The target is an HD domain-containing protein from Actinomycetes.

Target sequence: MPTVEETDAFAARCHEGQVDKAGRPYIDHPRTVAAALVGHGDEAVMAGLLHDVVEDCGVTLDELRAMGYPERVVSAGDSVSHRGGETYLDGIRRAAADPLGRLVKLADNATNGDEARLALLDEETADRLRRKYARAREILLAAEPS

Starting minibinder sequence: SAARRRRIQRERRFRFLGEAIRKYHREGGEEVRTDLASFLEELNNPFSVLYDTPEARAKAERYRRQLREILAR

The two are predicted to dock like this:
Amino acid sequence: MPTVEETDAFAARCHEGQVDKAGRPYIDHPRTVAAALVGHGDEAVMAGLLHDVVEDCGVTLDELRAMGYPERVVSAGDSVSHRGGETYLDGIRRAAADPLGRLVKLADNATNGDEARLALLDEETADRLRRKYARAREILLAAEPS
Amino acid sequence: SAARRRRIQRERRFRFLGEAIRKYHREGGEEVRTDLASFLEELNNPFSVLYDTPEARAKAERYRRQLREILAR
């Protein structure tokens, strides 16, 4: 099984050259999510580090298995990756059913609701997004762990 | 490579955007409409992978106009 340190290095390589909306290195986001998961053990931290590599970087679930990640980590990666035809909240409902995926999405949701980011939008759009992220949090919190 | 990963991400984002627009035209709904608003926010980001090439920029600008029309209603 890879270590947290090895997983961080892998995620950083996958996201190399990717930037966020402010032009900063994208890897800062998975690292922030992972930092919020430290209290839940190394598998949760690794799931946080990896949570966008399937969606953003073309990493397959079989590649994660070949690297030695346990099925709980692979399942979390699958559960948090967007699928065609899903709304955002459809994806949240699916992730809520995965024990680690739920934790990753709760941590990710905390970053999406940042008022500084929303304040850059017109008020109607910001209110719509606030309601979406609040609803996502409700769904994730209502889901029973494990 | 980094260029390949960026192309994969760009293609996925355009595919998801197109699927969301088609879903909205078929079914409507507040969840889908809100997702379209999130895509429009993404298209207002000058660092988006959707602007990586002249061809991608032209496609992104067409989607941006389309989303603005949908969300103005």

All structures and binding outcomes described here are computed predictions, untested by experiment.

## Variant 1: position 33

The substitution p.Arg33Lys alters a residue in the binder's second helix that lies near the target's Arg128, another positive charge. It is predicted to destabilize the complex severely, and the starting design is retained. Lys33 has no stable contact with the target, and the binder docks differently. Since lysine preserves the charge, the local contacts do not explain so large an effect.

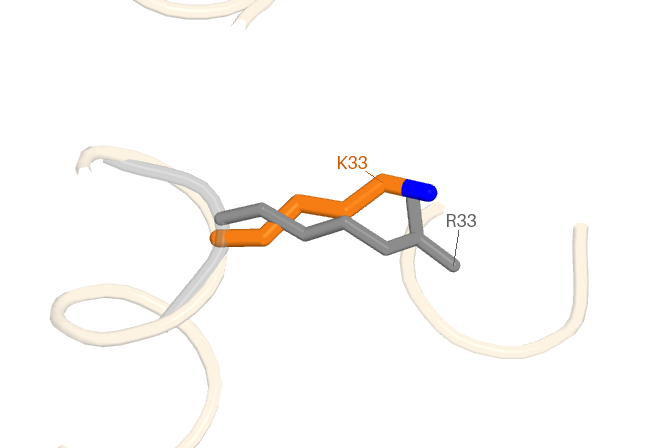
The p.Arg33Lys site with the old binder overlaid on the new pose, showing the old side chain in gray and the new in orange, with no target residue (blue elsewhere) near enough to draw. Each close-up shows one of several predicted models, with close polar atoms joined by dashes; the discussion ignores those that don't recur across predictions.

## Variant 2: position 31

In the same helix, p.Glu31Asn replaces a glutamate that hydrogen-bonds to target Thr87, rests against Leu89 and forms a salt bridge with Arg93, close to the acidic Asp90. The predicted loss is large, so Glu31 stays. No reliable binding arrangement emerges, possibly because the shorter, neutral asparagine cannot replace the pairing with Arg93.

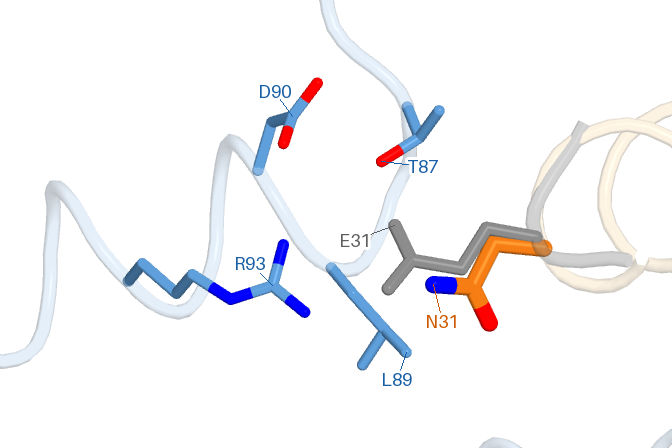
The p.Glu31Asn variant overlaid on the earlier pose, with target Thr87, Leu89, Asp90 and Arg93.

## Variant 3: position 8

The substitution p.Ile8Met falls in the binder's first helix, where isoleucine grazes target Gly58. The prediction is essentially unchanged, and Ile8 is kept. Methionine makes the same marginal contact, suggesting that neither hydrophobic side chain contributes much here.

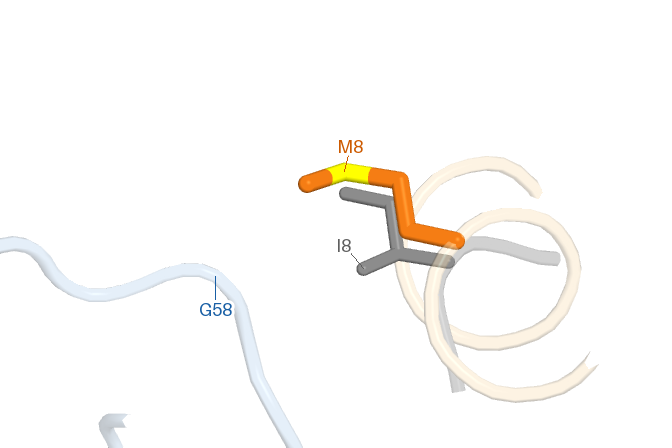
The p.Ile8Met site beside target Gly58.

## Variant 4: position 34

With p.Thr34Asp, a carboxylate replaces a second-helix threonine that lies against target Arg128 and Lys132. The variant comes out ahead in the prediction and becomes the best design so far. Asp34 preserves both contacts and adds a salt bridge to Arg128, although binder Phe16 loses touch with target Gly84. A negative charge probably complements this basic patch better than a neutral hydroxyl does.

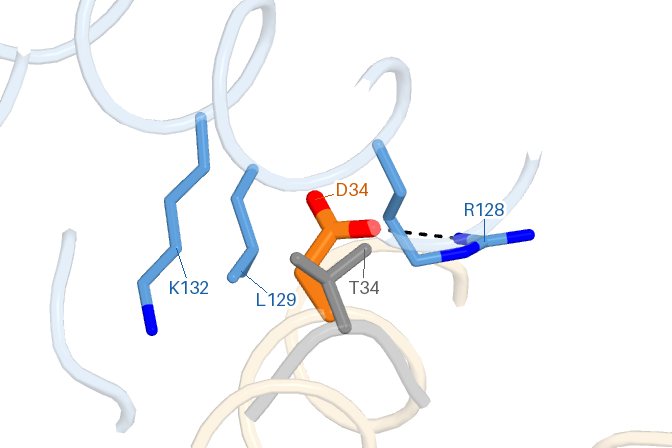
The p.Thr34Asp site with target Arg128, Leu129 and Lys132.

## Variant 5: positions 9 and 37

The pair p.Gln9His/p.Ala37Leu changes a first-helix glutamine that brushes target Gln18 and Asp56, and a second-helix alanine that contacts target Arg128. The predicted effect is neutral, and neither substitution is adopted. His9 lies against Asp56 and hydrogen-bonds to it, while Leu37 still meets Arg128. Binder Arg5 gains contact with target Cys57, as do binder Phe16 and Glu19 with target Gly84. Added contacts evidently do not guarantee a better prediction.

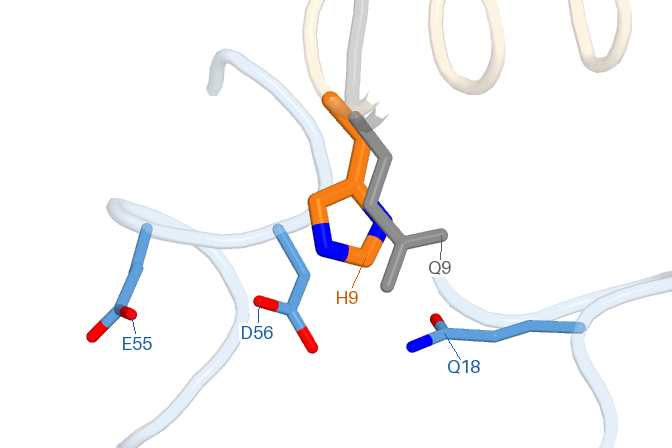
The p.Gln9His site with target Gln18, Glu55 and Asp56.

## Variant 6: position 16

The substitution p.Phe16Ile removes a first-helix aromatic ring that, at this stage, contacts only target His82. It is expected neither to help nor to hurt, and Phe16 remains. Isoleucine also reaches His82, so a branched hydrophobic side chain appears sufficient for this limited contact.

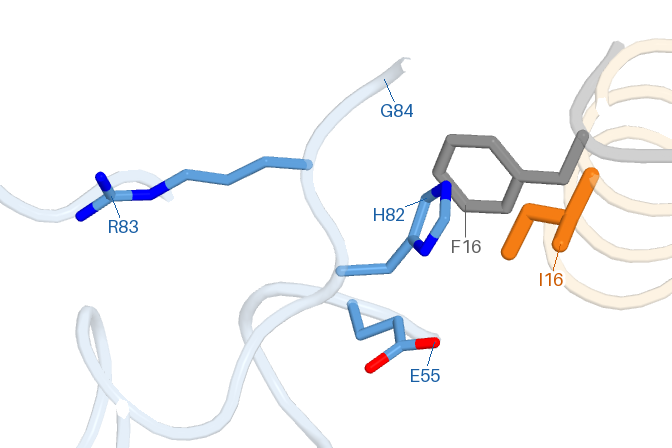
The p.Phe16Ile site with target Glu55, His82, Arg83 and Gly84.

## Variant 7: positions 9 and 47

In p.Gln9His/p.Phe47His, the glutamine near target Gln18 and Asp56 changes alongside a binder loop phenylalanine that covers target Val19, Lys21, Ala22 and Gly23. The combination is predicted to stabilize the complex, and both histidines join Asp34 in the best design so far.

His9 rests against target Asp56 and hydrogen-bonds to the backbone of Glu55 and Asp56, while His47 keeps the loop contacts except Ala22. Binder Arg12 gains a hydrogen bond to the target's His82 backbone, and binder Phe16 extends onto target Arg83 and Gly84. Meanwhile, binder Arg5 loses its hydrogen bonds to the backbone of target Arg13 and Cys14, and binder Glu30 its salt bridge to target Arg128. Better seating of the first helix may underlie the gain, but neither substitution is tested alone, so neither can be credited.

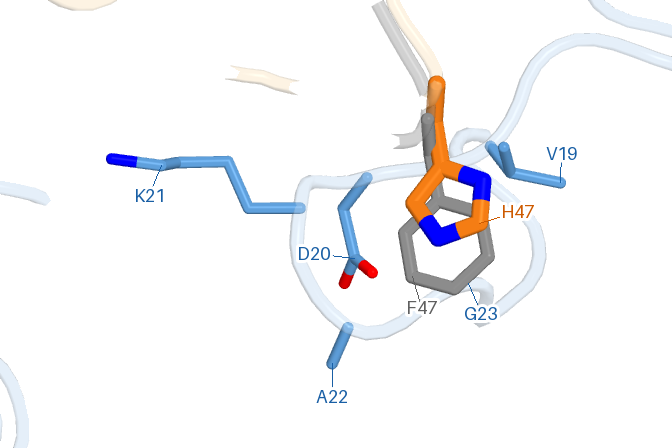
The p.Phe47His site against the target loop from Val19 to Gly23.

## Variant 8: position 18

The substitution p.Gly18Ala adds a methyl group at a first-helix position with no persistent target contact. The variant comes out level in the prediction and is set aside. Ala18 likewise makes no lasting contact, while binder Arg12 loses its bond to target His82, and binder Arg13 its salt bridge to target Glu55. Alanine generally favors helices more than glycine does, but no net benefit appears.

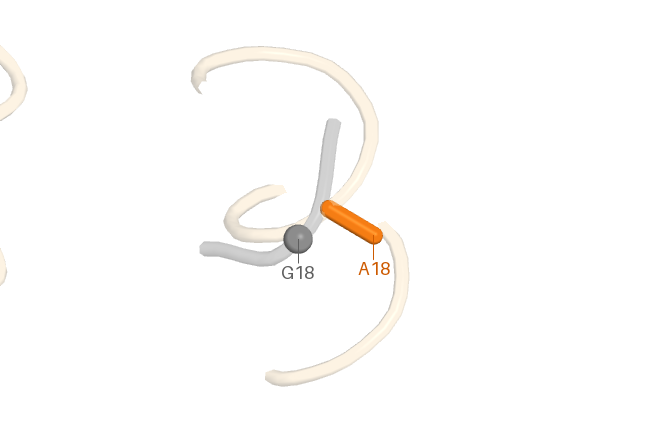
The p.Gly18Ala site, with no target residue near enough to draw.

## Variant 9: position 59

In the binder's third helix, p.Lys59Leu replaces a lysine that does not engage the target. There is no appreciable predicted change, and Lys59 is retained. Leucine also stays clear of the interface, which probably explains why removing the charge matters little.

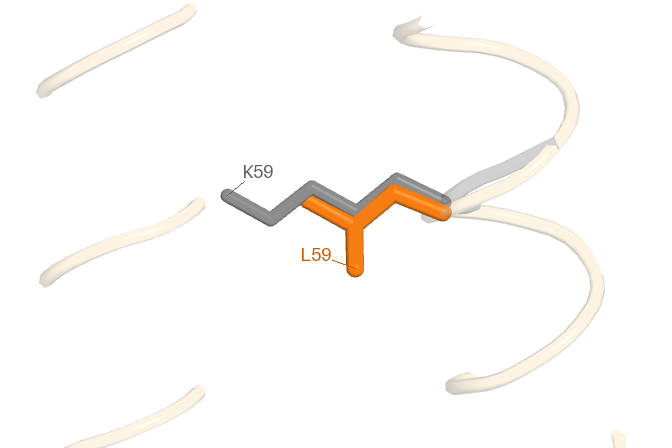
The p.Lys59Leu site, with no target residue within drawing range.

## Variant 10: position 23

The substitution p.Lys23His affects a first-helix lysine in glancing contact with target Gly85 and Thr87. The predicted effect is negative, so lysine stays. His23 skims only Thr87, and binder Arg12 loses its hydrogen bond to the target's His82 backbone. A long, flexible side chain may suit this edge better, though such faint contacts offer only a weak explanation.

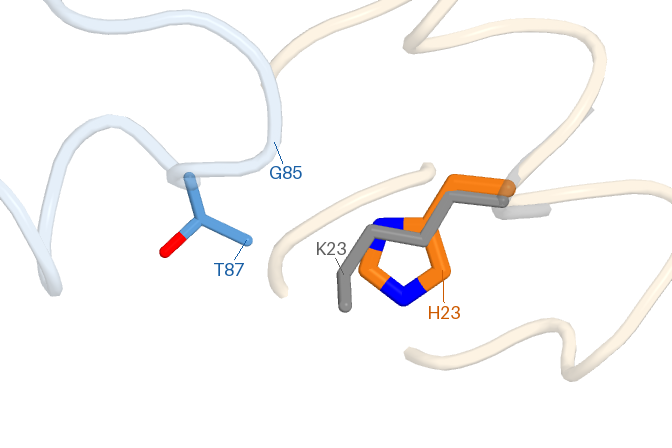
The p.Lys23His site with target Gly85 and Thr87.

## Variant 11: positions 16 and 37

The pair p.Phe16Leu/p.Ala37Leu replaces the ring that now spans target His82, Arg83 and Gly84, together with the alanine beside target Arg128. It comes out behind in the prediction and is discarded. Leu16 reaches only His82, while Leu37 maintains contact with Arg128. Binder Asp34 and Ser38 lose hydrogen bonds to Arg128, and the salt bridge with target Lys132 passes from binder Asp34 to Asp35. Reduced loop coverage and disturbance of the second helix may both contribute.

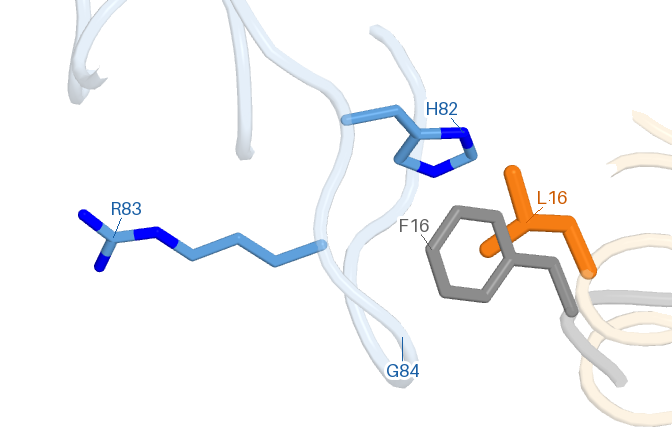
The p.Phe16Leu site with target His82, Arg83 and Gly84.

## Variant 12: positions 13 and 41

In p.Arg13Ala/p.Glu41Arg, both original residues form salt bridges: first-helix Arg13 with target Glu55, and second-helix Glu41 with target Arg128. The combination is expected to hurt greatly, and neither change is kept. The binder can no longer be placed with confidence. Lost charge complementarity is a plausible cause, although this variant cannot apportion it between the sites.

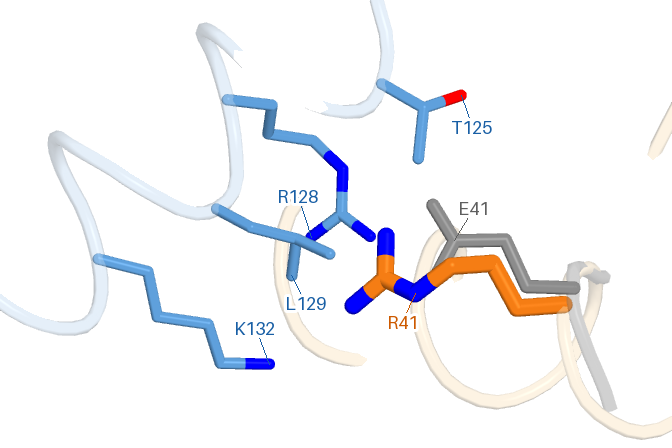
The p.Glu41Arg site, with the variant overlaid on the earlier pose beside target Thr125, Arg128, Leu129 and Lys132.

## Variant 13: position 41

Here p.Glu41Arg alone reverses the charge of the glutamate paired with target Arg128. A large predicted loss follows, and Glu41 is retained. The binding arrangement is again uncertain, so this substitution suffices to disrupt the model even with binder Arg13 intact. Arginine probably turns attraction to the basic patch into repulsion. The separate effect of p.Arg13Ala remains unknown.

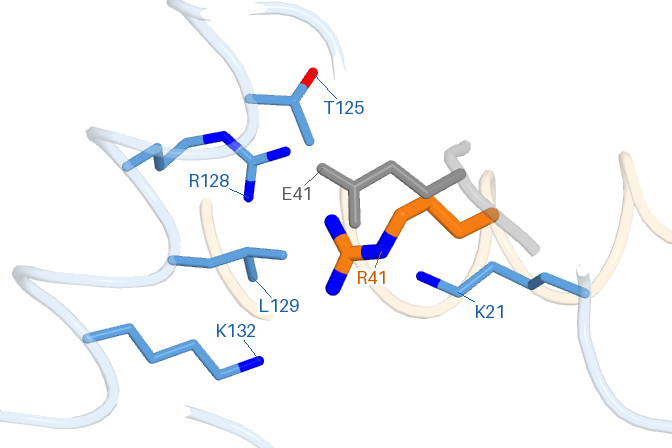
The p.Glu41Arg site with target Lys21, Thr125, Arg128, Leu129 and Lys132.

## Variant 14: position 16

The substitution p.Phe16Ala reduces the side chain lying across target His82, Arg83 and Gly84 to a methyl group. It is predicted to destabilize the complex and is not carried forward. Ala16 makes no sustained contact, binder Arg12 releases target His82, and binder Asp34 loses its hydrogen bond to target Arg128 and its salt bridge to Lys132. New salt bridges from binder Glu30 and Asp35 do not compensate. Given the earlier tolerance of isoleucine, this position seems to need enough bulk to reach the target loop.

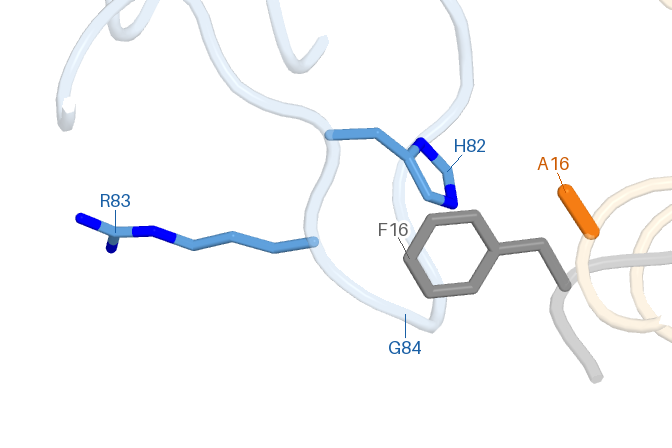
The p.Phe16Ala site with target His82, Arg83 and Gly84.

## Variant 15: positions 9 and 37

The pair p.His9Arg/p.Ala37Leu changes the histidine bonded to the backbone of target Glu55 and Asp56, and the alanine against target Arg128. The prediction shows no clear difference, leaving the best design so far in place. Arg9 contacts Asp56 and hydrogen-bonds to target Gln18 instead, while Leu37 remains against Arg128. Binder Arg5 regains a bond to the target's Cys14 backbone, whereas binder Arg12, Arg13 and His47 lose interactions with target His82, Glu55 and Val19, respectively. These gains and losses may roughly cancel.

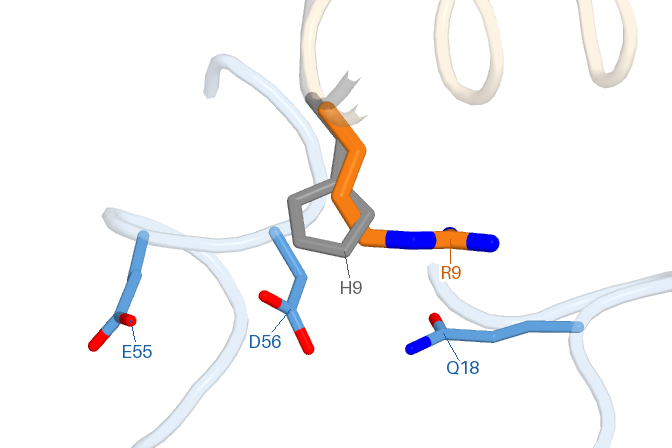
The p.His9Arg site with target Gln18, Glu55 and Asp56.

## Variant 16: positions 5 and 16

Within the first helix, p.Arg5Trp/p.Phe16Ser replaces the arginine resting on target Cys14 and Cys57 and the phenylalanine covering target His82 to Gly84. The predicted effect is strongly negative, and both original residues stay. Trp5 only brushes target Asp56 and Cys57, and Ser16 scarcely reaches His82. Binder Arg12, Arg13 and His47 lose the same interactions as in the preceding variant. Poorer packing at both substituted sites is a likely cause, but their contributions cannot be separated.

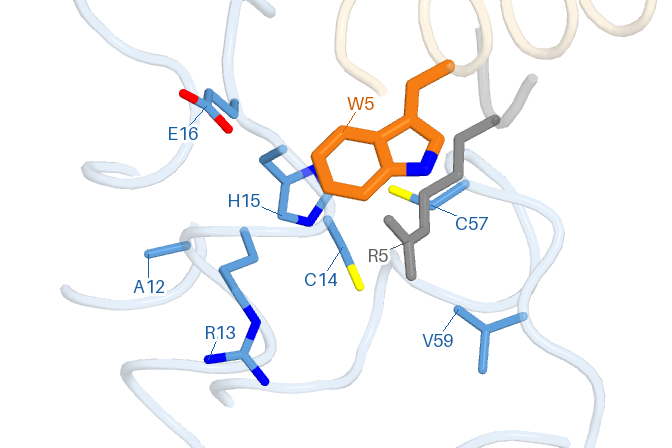
The p.Arg5Trp site with target Ala12 to Glu16, Cys57 and Val59.

## Variant 17: positions 23 and 38

The pair p.Lys23Ser/p.Ser38Tyr alters the lysine skimming target Gly85 and Thr87, and a second-helix serine that hydrogen-bonds to target Arg128 and Lys132. The variant comes out far behind in the prediction and is rejected. Ser23 has no lasting contact, while Tyr38 lies against target Tyr88, Arg128 and Lys132 without serine's hydrogen bonds. Binder Asp34 loses its hydrogen bond to Arg128 and its salt bridge to Lys132, although binder Arg13 gains a bond to target His82. The bulky ring may disrupt the polar network, but the change at position 23 could also contribute.

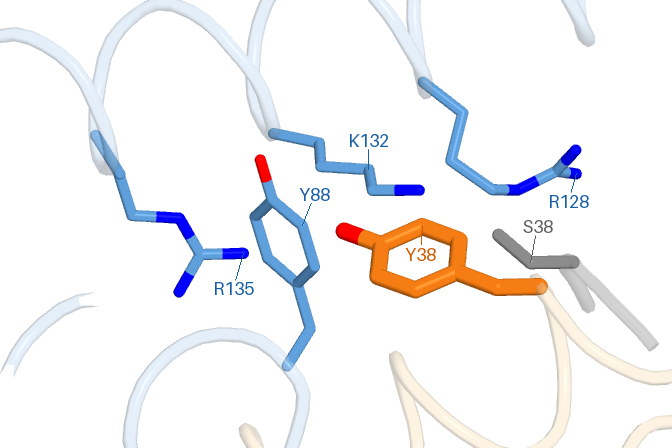
The p.Ser38Tyr site with target Tyr88, Arg128, Lys132 and Arg135.

## The resulting design

The best design overall carries p.Gln9His/p.Thr34Asp/p.Phe47His and represents a large predicted gain over the starting minibinder.

Final sequence: SAARRRRIHRERRFRFLGEAIRKYHREGGEEVRDDLASFLEELNNPHSVLYDTPEARAKAERYRRQLREILAR

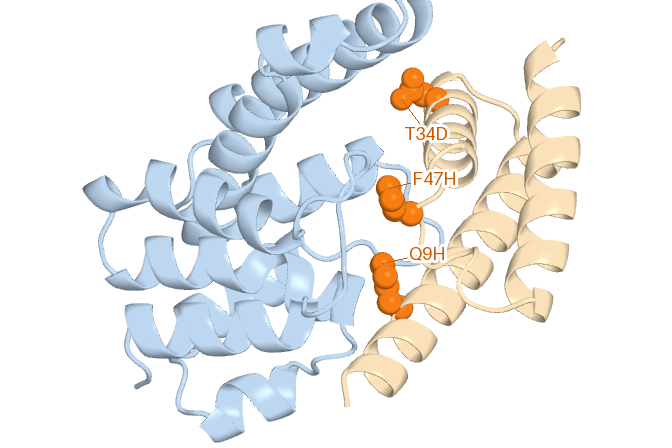
The whole final complex, with the target in pale blue, the binder in pale orange and the side chains that differ from the start as orange spheres.

The predictions favor an acidic second helix facing the target's basic residues. Binder Asp34 pairs with target Arg128 and Lys132, supported by binder Glu41 and the small hydroxyl side chain of Ser38. Binder Glu31 pairs with target Arg93 and, with binder Asp35, engages the target from Thr87 to Leu89.

Along the first helix, the favored side chains bond to the target's backbone or cover its loops. Binder Arg6 bonds to target Gly17, binder His9, Arg12 and Arg13 gather around target Glu55, and binder Arg5 rests on target Cys14 and Cys57. Position 16 appears to need hydrophobic bulk, with phenylalanine giving the broadest coverage of target His82 to Gly84. In the binder's loop, Asn45 and His47 meet the region around target Lys21, although the histidines at positions 9 and 47 are supported only as a pair.

The predictions argue against a positive charge at binder position 41, asparagine at 31, alanine at 16, histidine at 23 and even the conservative lysine at 33. Tryptophan at 5 and tyrosine at 38 are suspect, though each is seen only in combination. The substitutions at peripheral positions 8, 18 and 59 offer no predicted benefit, and the clearest single gain comes from placing a carboxylate beside the target's Arg128 and Lys132.